The target was a CBS domain-containing protein from Ruania.

Target sequence: MTTDDAQPLADQTCENPSIGHDEARDRTVGEVMVKRPKTLPLNASVAEAREFFTNPKVLTAVLVEGEEFAGLLDRDTLPDWEPGADSVAVYARTAVPTITPDRPVSDAVELMKGEDLLRLVVLDQDGRTLRGLLCIDHDRTGFCQGS

Starting binder sequence: SRRERRELERRLRRVRMRARRIERELRRARRDGGGSRNEIYILKLKIRVLDEQIKRIEEELRQ

All structures and binding effects described here were computed, and none was measured.

The first candidate changed E to H at position 39, in the binder's second helix, and predicted recognition of the target continued essentially unaltered. The glutamate had only grazed target T94 and A95, whereas histidine formed a hydrogen bond to T94. The new bond brought no clear benefit, and the starting design remained the incumbent.

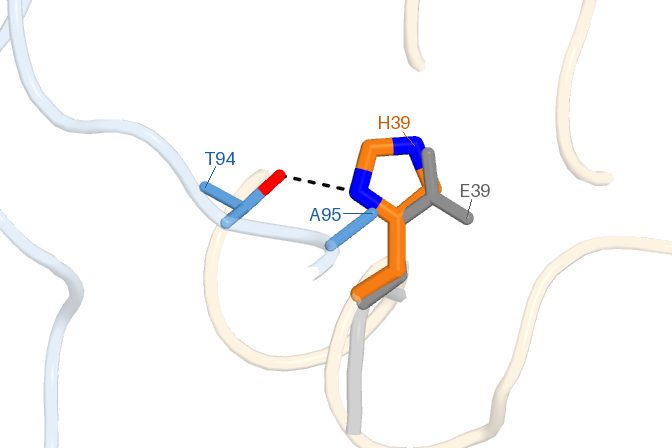
E to H at position 39 beside target T94 and A95, with the old side chain in gray, the new one in orange and target residues in blue. In every panel, a dashed line is a polar contact in that particular model; the text follows the consensus of the predictions, so the two can differ.

The variant with K to L at position 46, also in helix 2, was a weaker predicted binder than the incumbent and was dropped. Lysine had rested against target L42 and T94 and hydrogen-bonded to the backbone of A92. The leucine variant could not be placed reliably on the target; perhaps a side chain that forks at its far end fitted this site poorly.

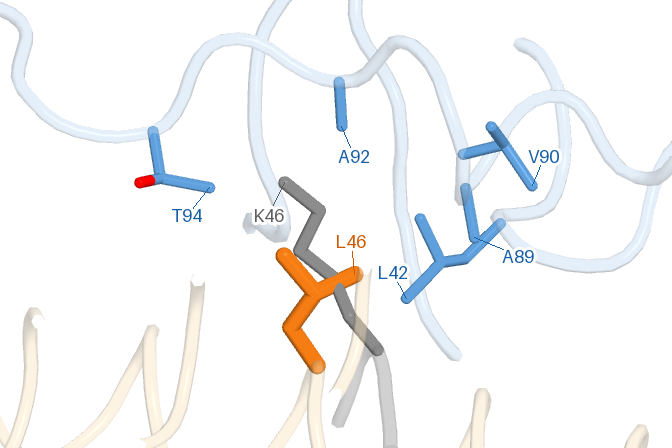
K to L at position 46, with target L42, A89, V90, A92 and T94.

With R to K at position 11, in helix 1, modelled recognition was poorer, and arginine stayed. It had made a hydrogen bond to the backbone of target A85 and a salt bridge with D86. Lysine preserved the charge but left the binding mode uncertain, suggesting that arginine's reach or broad, flat tip mattered.

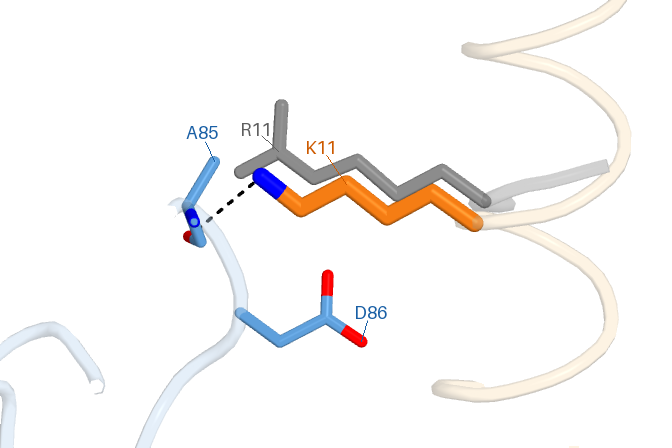
R to K at position 11, with target A85 and D86.

When the binder carried R to V at position 21, its predicted affinity fell, and the edit was discarded. This helix 1 arginine had merely brushed target V90, yet the variant had no dependable docked position. So faint a contact did not explain the loss.

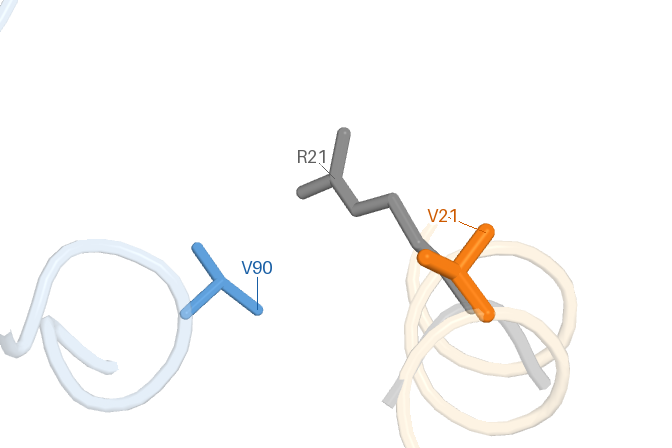
R to V at position 21, near target V90.

Changing R to Q at position 18, in helix 1, left predicted recognition about the same, and the incumbent stood. Glutamine gave up arginine's salt bridges to target E82 and D86 but still lay against V90, while binder K46 gained contact with target A89. Those salt bridges appeared dispensable.

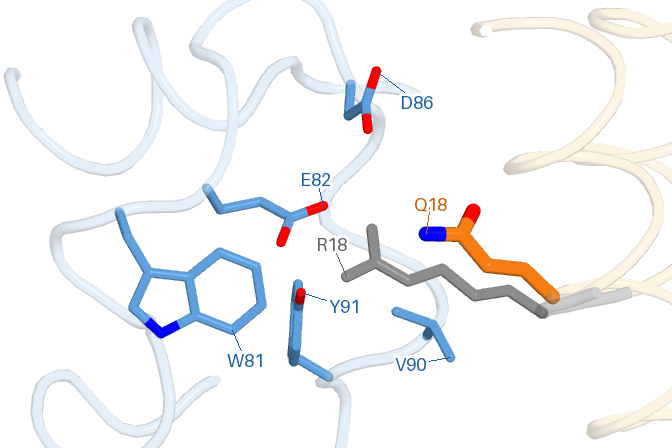
R to Q at position 18, with target W81, E82, D86, V90 and Y91.

The variant with Y to N at position 41, in helix 2, was a stronger predicted binder and became the incumbent. Asparagine retained tyrosine's hydrogen bond to target E68 and its contact with R128, without pressing against E68. A small polar group may have suited these charged neighbours better than a ring. The gain came even though binder R48 lost its salt bridge to target E65.

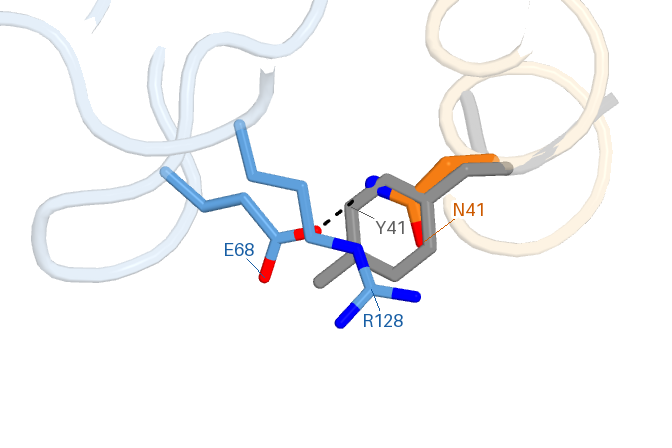
Y to N at position 41, with target E68 and R128.

In the candidate with G to P at position 34, computed recognition was intact but no better, so glycine remained. Neither residue, near the start of helix 2, made lasting contact with the target. Binder S36 newly met target A95, and binder N38 hydrogen-bonded to the backbone of target G127, without evident advantage.

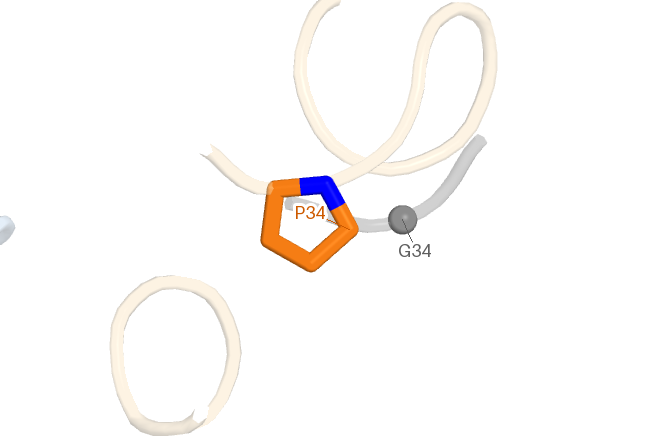
G to P at position 34, with no target residue close enough to be drawn.

With L to T at position 45, the binder's predicted affinity fell sharply, and the edit was rejected. From helix 2, leucine had lain across target E65, E68 and A70; with threonine, no trustworthy complex emerged. The shorter, more polar side chain probably could not cover A70 and the hydrocarbon stems of the glutamates.

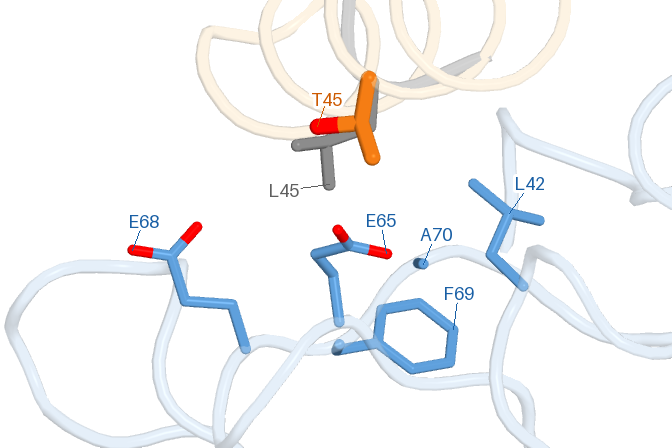
L to T at position 45, with target L42, E65, E68, F69 and A70.

Changing I to V at position 22, in helix 1, made little difference to modelled recognition and was not kept. Isoleucine's marginal contact with target V90 disappeared, while binder I42 reached target G71 and binder L43 reached target T94. This peripheral position seemed to tolerate slight trimming.

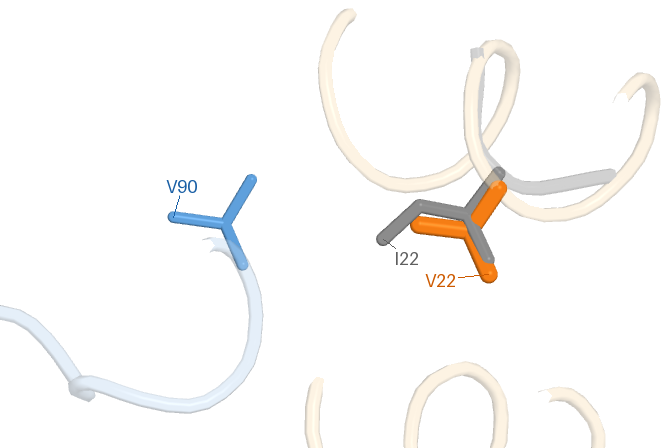
I to V at position 22, near target V90.

The variant with V to E at position 49 was a far weaker predicted binder and was set aside. This helix 2 valine had nestled among target L42, N43 and A89, and the glutamate variant found no convincing placement. Burying a carboxylate in that largely nonpolar patch would probably have cost it water without supplying a compensating charge.

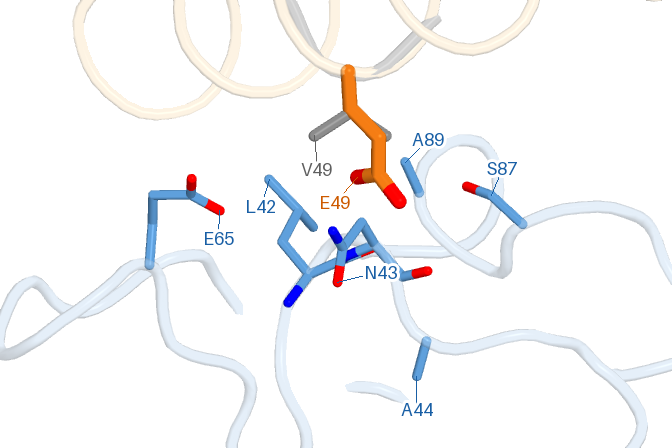
V to E at position 49, laid onto the earlier design's pose, with target L42, N43, A44, E65, S87 and A89.

With K to V at position 46, predicted recognition was better, and this candidate became the incumbent. Lysine had by then been contacting target L42, V90 and A92, with a hydrogen bond to the A92 backbone. Valine gave up that bond and sat against L42 and A89. Binder E39 and L43 also gained contact with target T94, and binder I42 with target G71. Since leucine had fared worse here, compact shape probably mattered more than hydrophobicity alone, perhaps letting helix 2 settle closer.

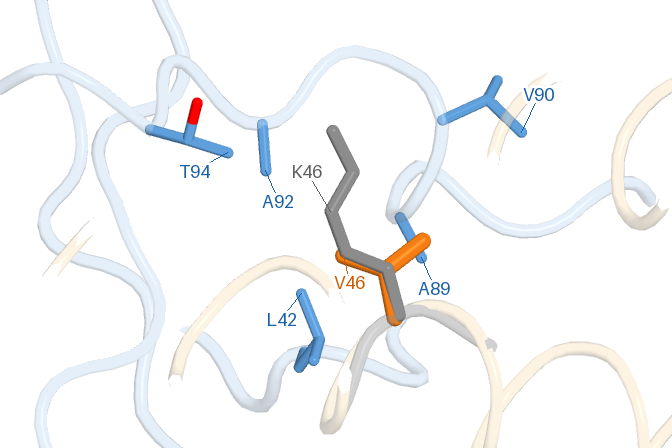
K to V at position 46, with target L42, A89, V90, A92 and T94.

When the binder carried Q to E at position 53, in helix 2, its predicted affinity rose, giving a new incumbent. Glutamine had skimmed target A85, D86 and S87, and glutamate skimmed only A85, which explained little. The larger changes were in helix 1. Binder R11 lost its salt bridge to target D86, and binder R18 traded its bridges to E82 and D86 for hydrogen bonds to the backbone of V90 and A92. Binder R14 came to lie against target W81. The added charge may have favored this rearrangement.

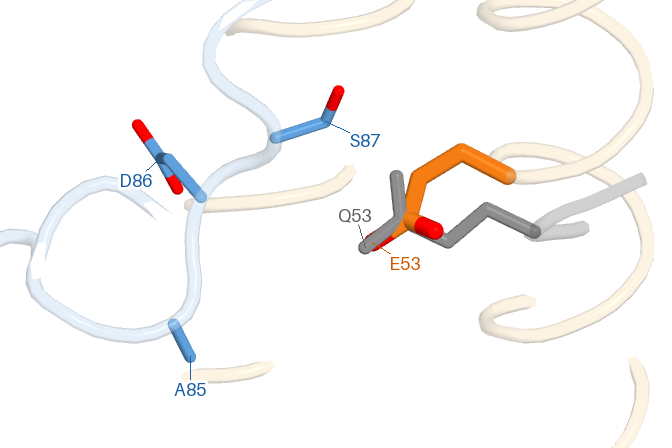
Q to E at position 53, with target A85, D86 and S87.

Changing I to T at position 42 of the binder left predicted recognition much as it was, and isoleucine stayed. Threonine kept this helix 2 position in touch with target A70 and T94 but lost F69, and binder N38 lost its hydrogen bond to target T98. A smaller side chain with similar branching apparently sufficed.

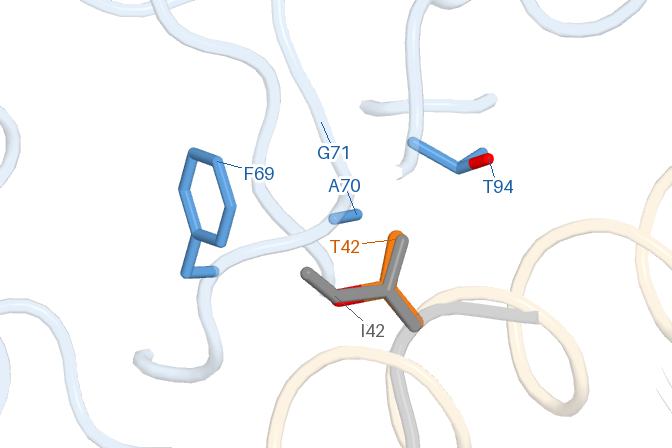
I to T at position 42, with target F69, A70, G71 and T94.

The variant combining I to H at position 22 with R to Q at position 37 was a far weaker predicted binder and was dropped. Isoleucine had grazed target T94, and histidine grazed A89 and A92 as well; position 37, in helix 2, had no persistent contact either way. Binder N41 lost its hydrogen bond to target E68, while salt bridges returned between binder R11 and target D86 and between binder R48 and target E65. Neither edit could be blamed individually.

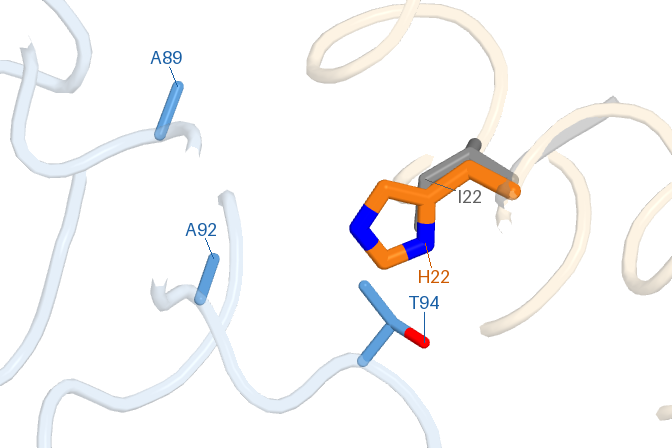
I to H at position 22, with target A89, A92 and T94.

With L to F at position 50, in helix 2, modelled recognition was much poorer, so leucine was retained. Both residues contacted target A89 and V90, but helix 1 reverted toward its earlier arrangement. Binder R11 again bonded to target A85 and D86, and binder R18 to target E82. Meanwhile R18 lost its hydrogen bonds to the V90 and A92 backbone, and binder R14 left target W81. The bulkier ring may have disturbed the seating of the neighbouring helix.

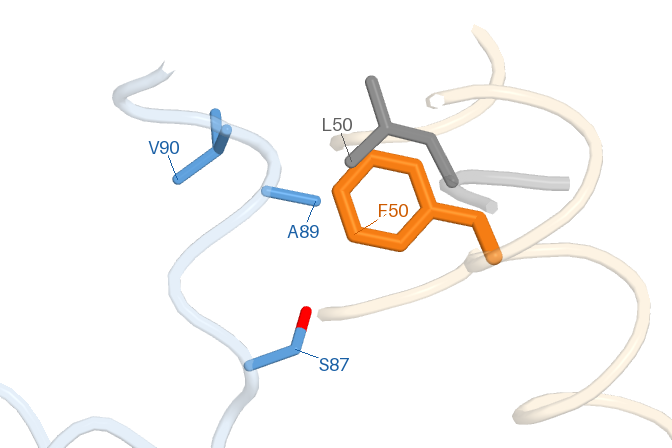
L to F at position 50, with target S87, A89 and V90.

When the binder carried both R to E at position 11 and V to A at position 46, its predicted affinity fell steeply, and both edits were rejected. Arginine had rested on target A85 and valine on target L42; the variant's placement was uncertain. Glutamate might have been repelled by target D86, or alanine might have left a gap, but these effects could not be separated.

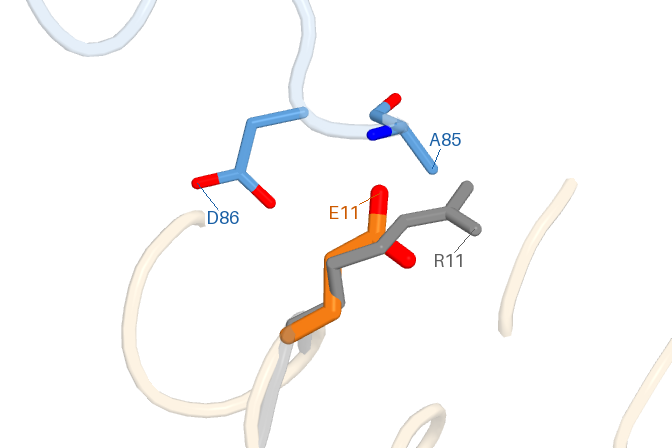
R to E at position 11, laid onto the earlier design's pose, with target A85 and D86.

Changing E to D at position 25 together with N to V at position 38 improved predicted recognition, and both edits entered the incumbent. In helix 1, the shorter aspartate lost glutamate's hydrogen bond to target T94. In helix 2, valine lost asparagine's bond to target T98 but stayed against L123 and G127, and binder I42 regained target G71. A nonpolar side chain plausibly suited L123, although neither edit was tested alone.

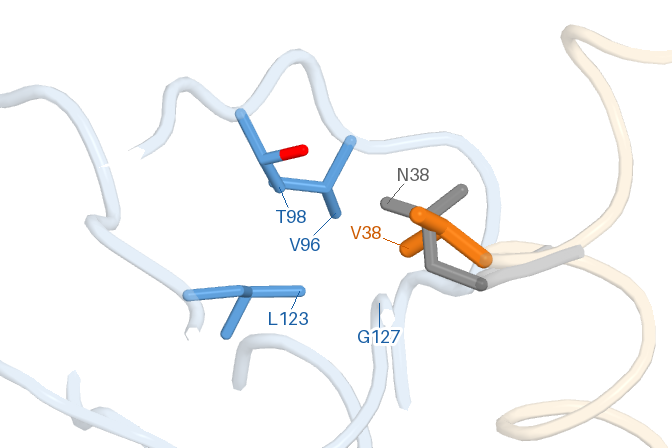
N to V at position 38, with target V96, T98, L123 and G127.

The variant with M to R at position 17 was about level with the incumbent in predicted binding and was not adopted. Neither side chain at this helix 1 position engaged the target consistently, so the extra charge apparently had little to act on.

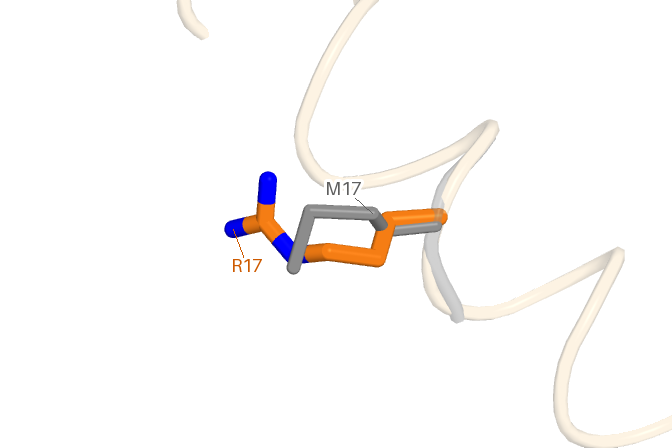
M to R at position 17, with no target residue close enough to be drawn.

The best design overall therefore carried E to D at position 25, N to V at 38, Y to N at 41, K to V at 46 and Q to E at 53. It was predicted to bind far better than the starting design, and its interface was modelled with confidence.

Final binder sequence: SRRERRELERRLRRVRMRARRIERDLRRARRDGGGSRVEINILKLVIRVLDEEIKRIEEELRQ

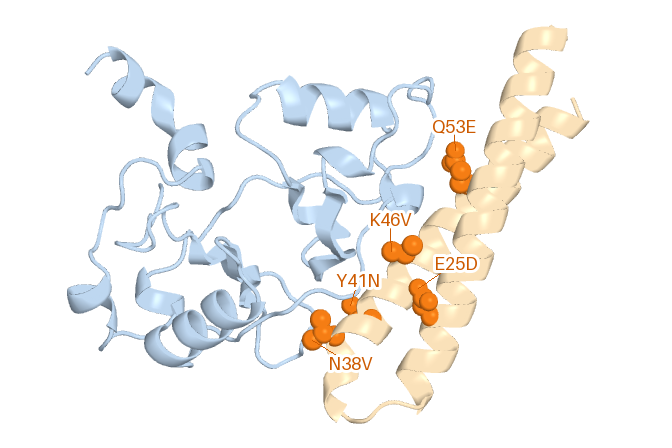
The whole final complex, with the target in pale blue, the binder in pale orange and side chains that differ from the start as orange spheres.

For this target, the predictions favored a helix 2 face of small to medium aliphatic side chains. Binder L45 covered target E65 and A70, binder V46 and V49 shared target L42, and binder L50 met target A89 and V90. Binder V38 lay against target L123 and G127, and binder I42 and L43 against target T94, with threonine tolerated at 42. A small hydrogen-bonding residue at 41 suited target E68, and glutamate was preferred to glutamine at 53.

In helix 1, the favored arrangement had arginines at 11, 14 and 18, meeting target A85, the W81, E82 and D86 cluster, and the V90 and A92 backbone respectively, although glutamine had been tolerated at 18 earlier. The predictions argued against threonine at 45, leucine at 46, a negative charge at 49, an aromatic ring at 50, lysine at 11 and valine at 21. Overall, they appeared to favor a close fit over additional salt bridges.